# Substitutions in a minibinder against a Mortierellaceae phosphatase-domain protein

The target was a phosphotyrosine protein phosphatase I domain-containing protein from Mortierellaceae.

Target sequence: MSSIMFACINNTGRSQMAVAFFNRHKTNPAIKGISAGTNPATEVHPVVHDIILEVGIGLTNIIPVKLTAELAQTVSTIVTMGCGEMCPFIPSVKILDWVVTDPKNKPVEVARVIRDEIEQRIKDFVAENHNCG

Starting binder sequence: QIKLSKKQIKLLKNFYRKMMRDFRKYQKGEIKVNQKKLAKDIKDFAKEMGVKDYSDKEINSKSVDELFFNLNEVFEPLGEYYNQ

Predicted starting complex, target first:
Amino acid sequence: MSSIMFACINNTGRSQMAVAFFNRHKTNPAIKGISAGTNPATEVHPVVHDIILEVGIGLTNIIPVKLTAELAQTVSTIVTMGCGEMCPFIPSVKILDWVVTDPKNKPVEVARVIRDEIEQRIKDFVAENHNCG
Amino acid sequence: QIKLSKKQIKLLKNFYRKMMRDFRKYQKGEIKVNQKKLAKDIKDFAKEMGVKDYSDKEINSKSVDELFFNLNEVFEPLGEYYNQ
């Protein structure tokens, strides 16, 4: 089984939204999205939880996790949305970098725009990478 | 606990950025990586930061893939300085 990791610094915003949308839109049930952060916080940001719930996805009981070399070796691809530039170096793992605005400390309407941008990036990614679906 | 000067923190950020940029290009086949130069750069950086003094035998025997993987050992103890 192959997995795709979505990563940011705290694993509370961008990476949580990305993994939620990836698991919603993927077409291959054998592929799973996971997420991690280079310096994880203790919980998903409340605003992120709320705006993802608006589109029908629950993030209840999700705990941010540390992006370790051990975890990174379990996936085929890491998509970063700002790892604080301390992503691990794993030769067997492809790294893609997405430039996505951090929703932290933004008005909720801006956070929704970022959410929708991430969802579109995920849809495009799944369509372009049939096996990642 | 490793303590870094302000100059060493700047060196850390610059070295990490260069290594990740090269690694991504290397994975895509966009550049060839000189194994000997990479080994020397890792050895010199690790010593300058006080992380480890690699022997020539240890570091020069590694492939390019193994050298990039070795960077995880080098950067892990320095992580607290990068995102402060």
């Amino acid at each position: 089984m192959s997995s795709i990791m979505f990563a940011c610094i705290n694993n509370t915003g961008r990476s949580q939204m990305a993994v939620a949308f990836f698991n919603r839109h993927k077409t291959n049930p054998a592929i799973k999205g996971i997420s991690a952060g280079t310096n994880p916080a203790t919980e998903v940001h409340p605003v992120v939880h709320d705006i993802i719930l608006e589109v029908g996805i629950g993030l209840t009981n999700i705990i941010p996790v540390k992006l370790t070399a051990e975890l990174a070796q379990t996936v085929s691809t890491i998509v970063t949305m700002g790892c604080g530039e301390m992503c691990p170096f794993i030769p067997s793992v492809k790294i893609l970098d997405w430039v996505v605005t951090d929703p932290k400390n933004k008005p909720v309407e801006v956070a929704r725009v970022i959410r929708d941008e991430i969802e579109q990036r995920i849809k495009d990614f799944v369509a372009e990478n049939h096996n990642c679906g | 606990q490793i303590k870094l000067s302000k100059k060493q923190i700047k060196l850390l950020k610059n070295f990490y950025r260069k290594m990740m940029r090269d690694f991504r290009k290397y994975q895509k086949g966009e550049i060839k990586v000189n194994q000997k130069k990479l080994a020397k750069d890792i050895k010199d950086f690790a010593k300058e930061m006080g992380v480890k003094d690699y022997s020539d035998k240890e570091i020069n025997s590694k492939s390019v893939d193994e050298l990039f993987f070795n960077l995880n050992e080098v950067f892990e103890p320095l992580g607290e300085y990068y995102n402060q």

All structures and binding outcomes described here were predicted by computation, and none was measured.

## Y16F

Y16F, in helix 1 of the binder, gave a poorer predicted binder than the starting design, which remained the parent. The tyrosine had hydrogen-bonded to the backbone of target E85 and C87. Phenylalanine still lay against target M86 and F89 but, lacking the hydroxyl, could not form those bonds, which probably accounted for the decline.

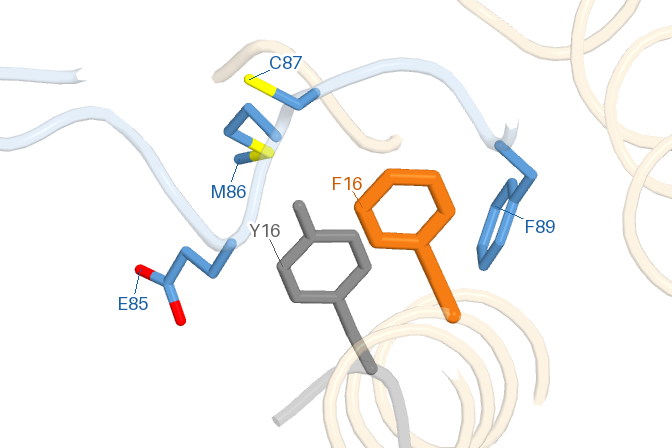
Y16F, with the old side chain in gray, the new one in orange and target E85, M86, C87 and F89 in blue. Throughout, dashed lines are the polar contacts of just the one model drawn; the text follows the consensus of the predictions, so the two can differ.

## N72S

The helix 4 substitution N72S left predicted binding about the same. Serine gave up the asparagine's packing against target F89 but kept the hydrogen bond to its backbone and the contact with target P88. Nearby, binder E76 gained contacts with target K66 and T68. A smaller polar side chain apparently sufficed, but the mutant was not carried forward.

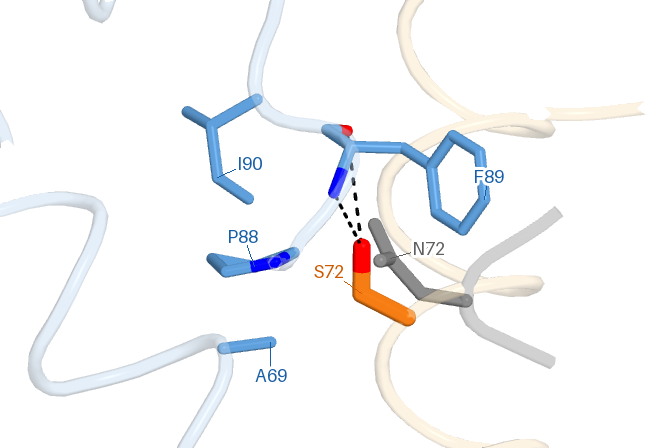
N72S beside target A69, P88, F89 and I90.

## Y82L

With Y82L, in a binder loop, the modelled interaction was essentially unchanged, and the parent was retained. Tyrosine had rested against target G84, E85 and M86, whereas leucine reached only M86. The ring's wider coverage seemed to add little.

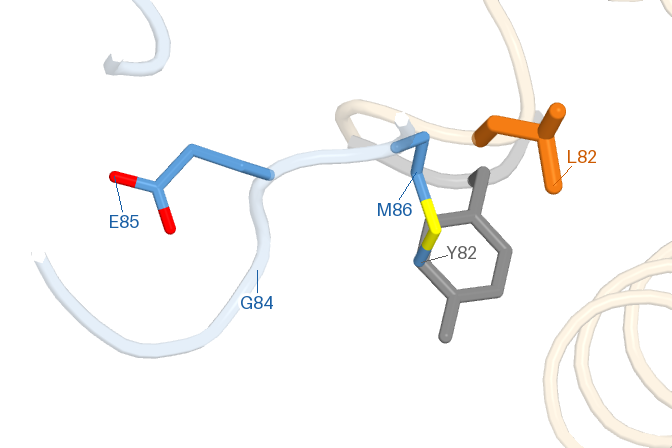
Y82L with target G84, E85 and M86.

## M19L

M19L, in helix 1, was predicted to weaken binding greatly and was dropped. Both side chains touched target F89, although binder M20 and F23 lost contact with target I95 in the mutant. Branched leucine may have fitted the aromatic ring less well than flexible methionine, but the contacts alone did not explain so large an effect.

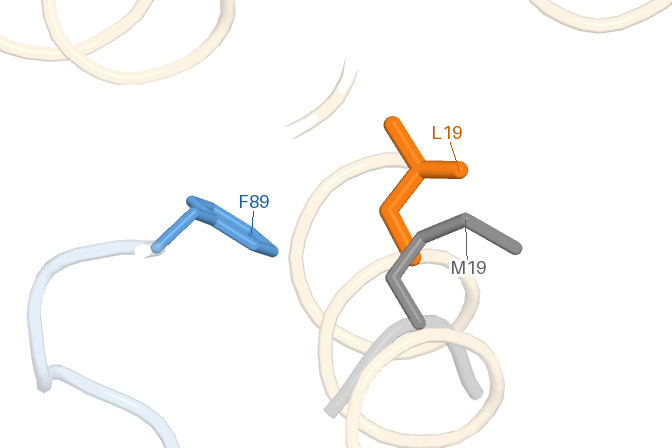
M19L next to target F89.

## Y82A

The Y82A mutant was neither a better nor a poorer predicted binder, so the parent stood. Alanine kept the contact with target M86 and relinquished G84 and E85. As with leucine, the result suggested that this loop position did not need a large ring.

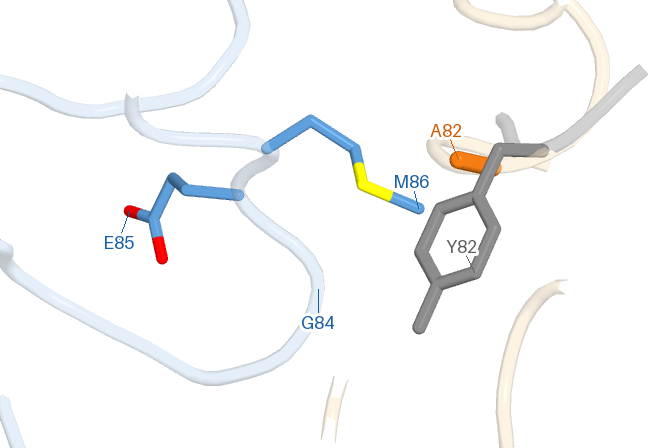
Y82A with target G84, E85 and M86.

## Q27L

The helix 1 substitution Q27L was predicted to impair binding severely and was not kept. Glutamine had hydrogen-bonded to the backbone of target P91 and V93. Leucine has no polar group to offer an exposed backbone, a likely reason for the loss, although the mutant could not be placed reliably on the target.

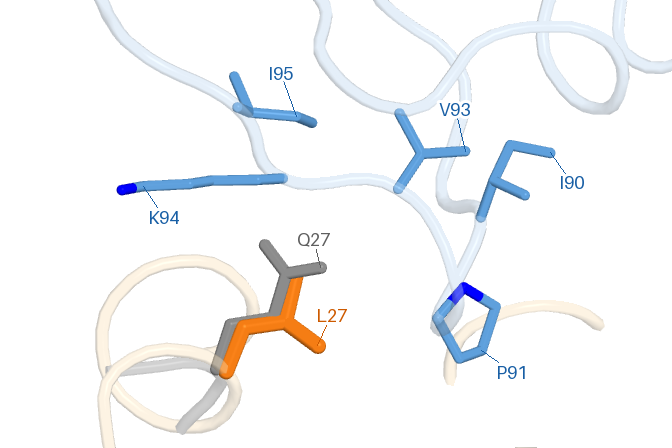
Q27L laid onto the parent's pose, with target I90, P91, V93, K94 and I95.

## F23Q

F23Q, also in helix 1, produced a far poorer predicted binder and was set aside. The phenylalanine had nestled among target F89, I90, P91 and I95. The mutant's binding arrangement was uncertain, but a polar amide was presumably ill suited to this hydrophobic patch.

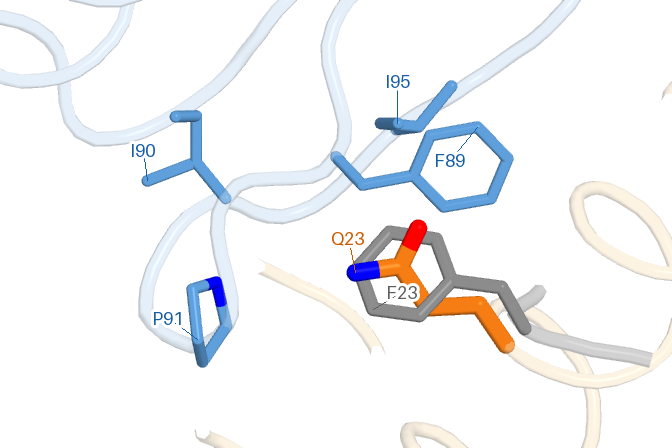
F23Q among target F89, I90, P91 and I95.

## Q27K

The modelled interaction became much weaker with Q27K, and glutamine stayed. No dependable model of the complex emerged. Lysine can donate hydrogen bonds, so polarity alone was evidently insufficient. The backbone at target P91 and V93 may have required the reach and geometry of a neutral amide, which can both donate and accept.

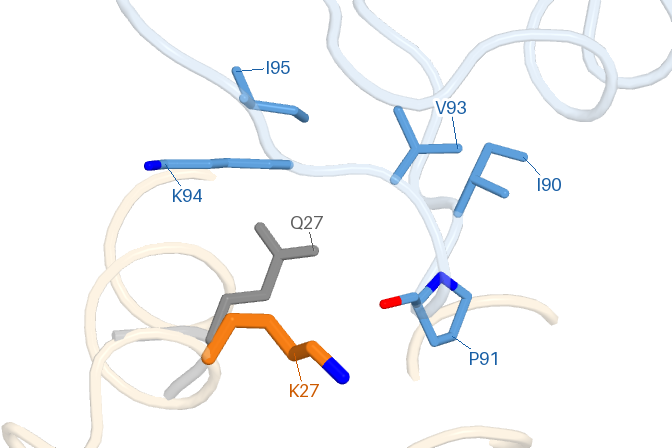
Q27K superimposed on the parent's pose, with target I90, P91, V93, K94 and I95.

## F75V

F75V, in helix 4, made little difference to predicted binding and was not adopted. Phenylalanine had touched target M86 and F89, while the shorter valine made no persistent contact with the target. These contacts appeared dispensable, perhaps because other binder side chains covered the same residues.

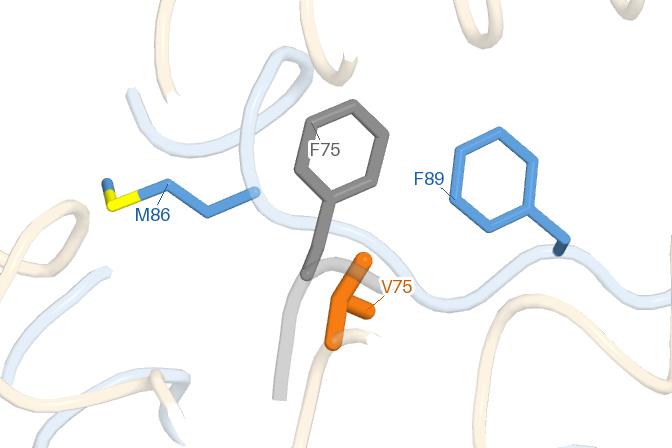
F75V near target M86 and F89.

## D65L

The helix 4 mutant D65L was a much poorer predicted binder and was discarded. Aspartate had simply leaned against target P91, a contact that leucine might have been expected to preserve, yet the mutant had no well-defined position on the target. The parent's contacts did not explain this sensitivity.

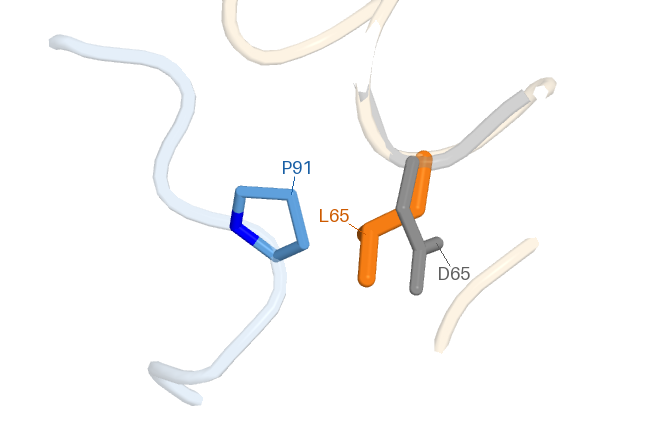
D65L laid onto the parent's pose beside target P91.

## D65F

D65F was predicted to weaken binding sharply, leaving the parent in place. The complex again could not be modelled with confidence. Since both an aliphatic and an aromatic replacement fared badly beside target P91, the small size or the charge of aspartate may have mattered.

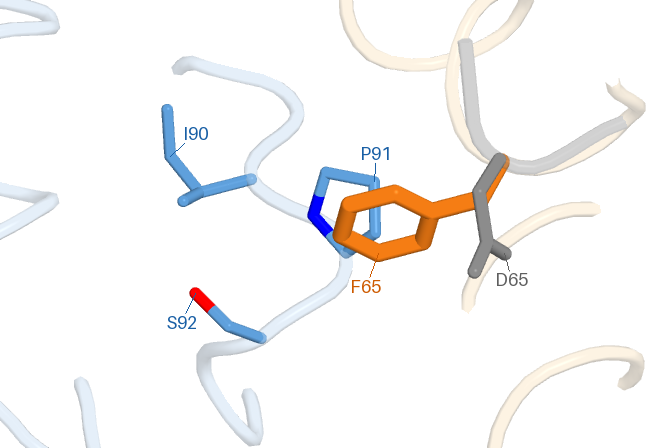
D65F superimposed on the parent's pose, with target I90, P91 and S92.

## F23V

With F23V the modelled interaction grew far weaker, and phenylalanine was retained. The mutant's placement was unreliable. Valine is hydrophobic but short, and probably could not span target F89, I90, P91 and I95. Together with F23Q, this suggested that the patch called for a side chain both large and nonpolar.

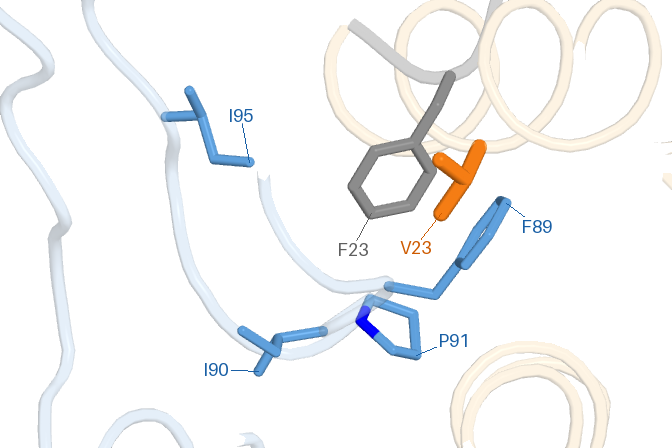
F23V among target F89, I90, P91 and I95.

## Y16R

Y16R was predicted to strengthen binding, and this mutant became the parent. Arginine preserved the hydrogen bonds to the backbone of target E85 and C87 and extended them to M86, while giving up the tyrosine's packing against E85 and F89. Its guanidinium group is well suited to donating to neighboring backbone carbonyls, the probable source of the gain.

Elsewhere, binder M20 shifted toward target E85, and binder R24 bonded to the backbone of target G84. Both changes had also accompanied Y16F, so they were unlikely to explain the improvement by themselves.

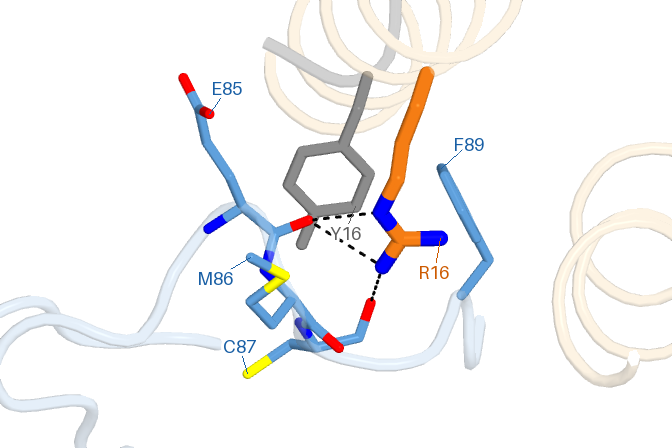
Y16R with target E85, M86, C87 and F89.

## G79E

Adding the loop substitution G79E gave a better predicted binder, and the new parent carried both Y16R and G79E. Glycine had made no lasting contact with the target, whereas glutamate formed a salt bridge with target K66. The benefit most likely came from placing a negative charge within reach of that lysine.

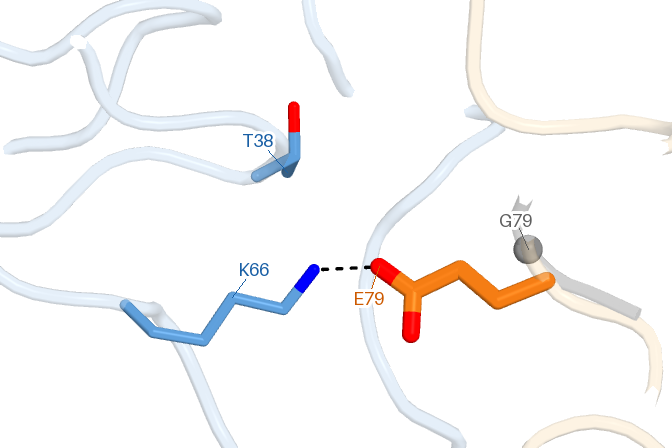
G79E with target T38 and K66.

## R16Y

The reversion R16Y, made with E79 present, was predicted to impair binding, so arginine stayed. Tyrosine regained contact with target F89 but bonded only to the backbone of E85, where arginine had also engaged M86 and C87. Aromatic packing again seemed worth less here than backbone hydrogen bonding.

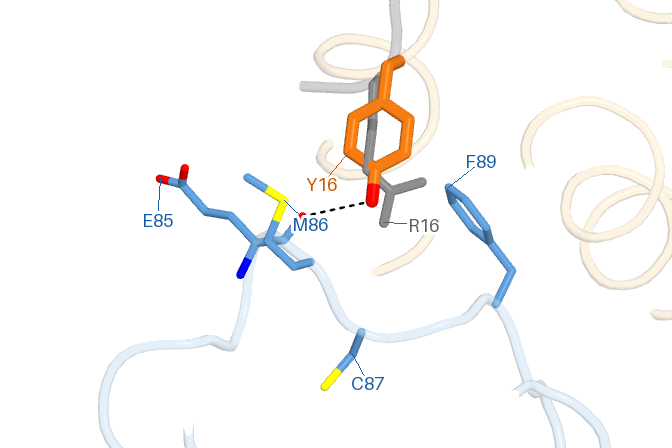
R16Y beside target E85, M86, C87 and F89.

## Y82M

Predicted binding held about level with Y82M, which was not taken forward. Methionine touched target M86, as tyrosine did in this parent. Some contacts lapsed elsewhere, including hydrogen bonds from binder Q27 and N83 to the backbone of target I90 and T38, respectively, without evident cost.

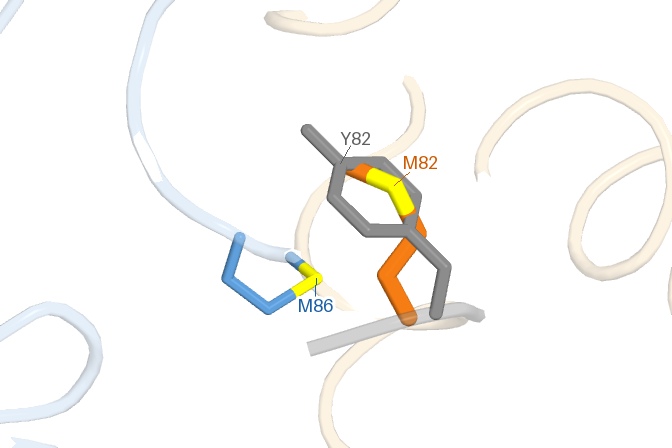
Y82M next to target M86.

## R16F

R16F made the modelled interaction much weaker and was rejected. Phenylalanine lay against target M86 and F89 but formed none of the arginine's hydrogen bonds. The order at this position, arginine above tyrosine above phenylalanine, was consistent with each side chain's capacity to donate to the target backbone.

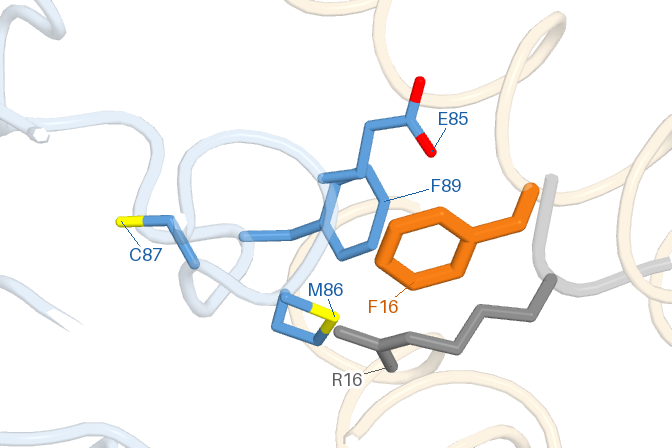
R16F with target E85, M86, C87 and F89.

## The design carrying Y16R and G79E

The best design overall differed from the start by Y16R and G79E. It was a far better predicted binder than the starting design, and its interface was modelled with confidence.

Final binder sequence: QIKLSKKQIKLLKNFRRKMMRDFRKYQKGEIKVNQKKLAKDIKDFAKEMGVKDYSDKEINSKSVDELFFNLNEVFEPLEEYYNQ

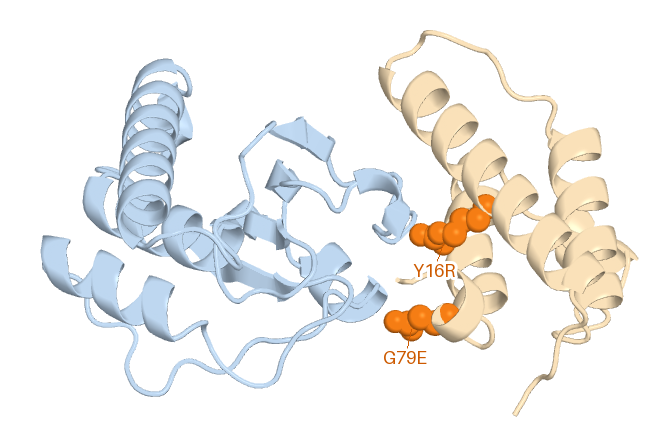
The whole final complex, with the target in pale blue, the binder in pale orange and the side chains introduced by Y16R and G79E as orange spheres.

## What the predictions favored

The predictions favored a binder that enclosed the hydrophobic side chains of target F89, I90 and P91 while hydrogen-bonding to the backbone on either side. On binder helix 1, this meant a large aromatic ring at position 23 and methionine at 19, flanked by arginine at 16 for the backbone of target E85 to C87 and glutamine at 27 for that of I90, P91 and V93. Beyond this helix, aspartate was preferred at binder position 65, for reasons that remained unclear, and glutamate at 79 supplied a partner for target K66.

The substitutions to avoid were those that reduced hydrogen bonding at binder position 16, replaced the amide at 27 with leucine or lysine, made 23 small or polar, or put leucine at 19 or a bulky hydrophobic residue at 65. Binder positions 72, 75 and 82 each accepted smaller side chains with little change in predicted binding, even though all of them touched the target.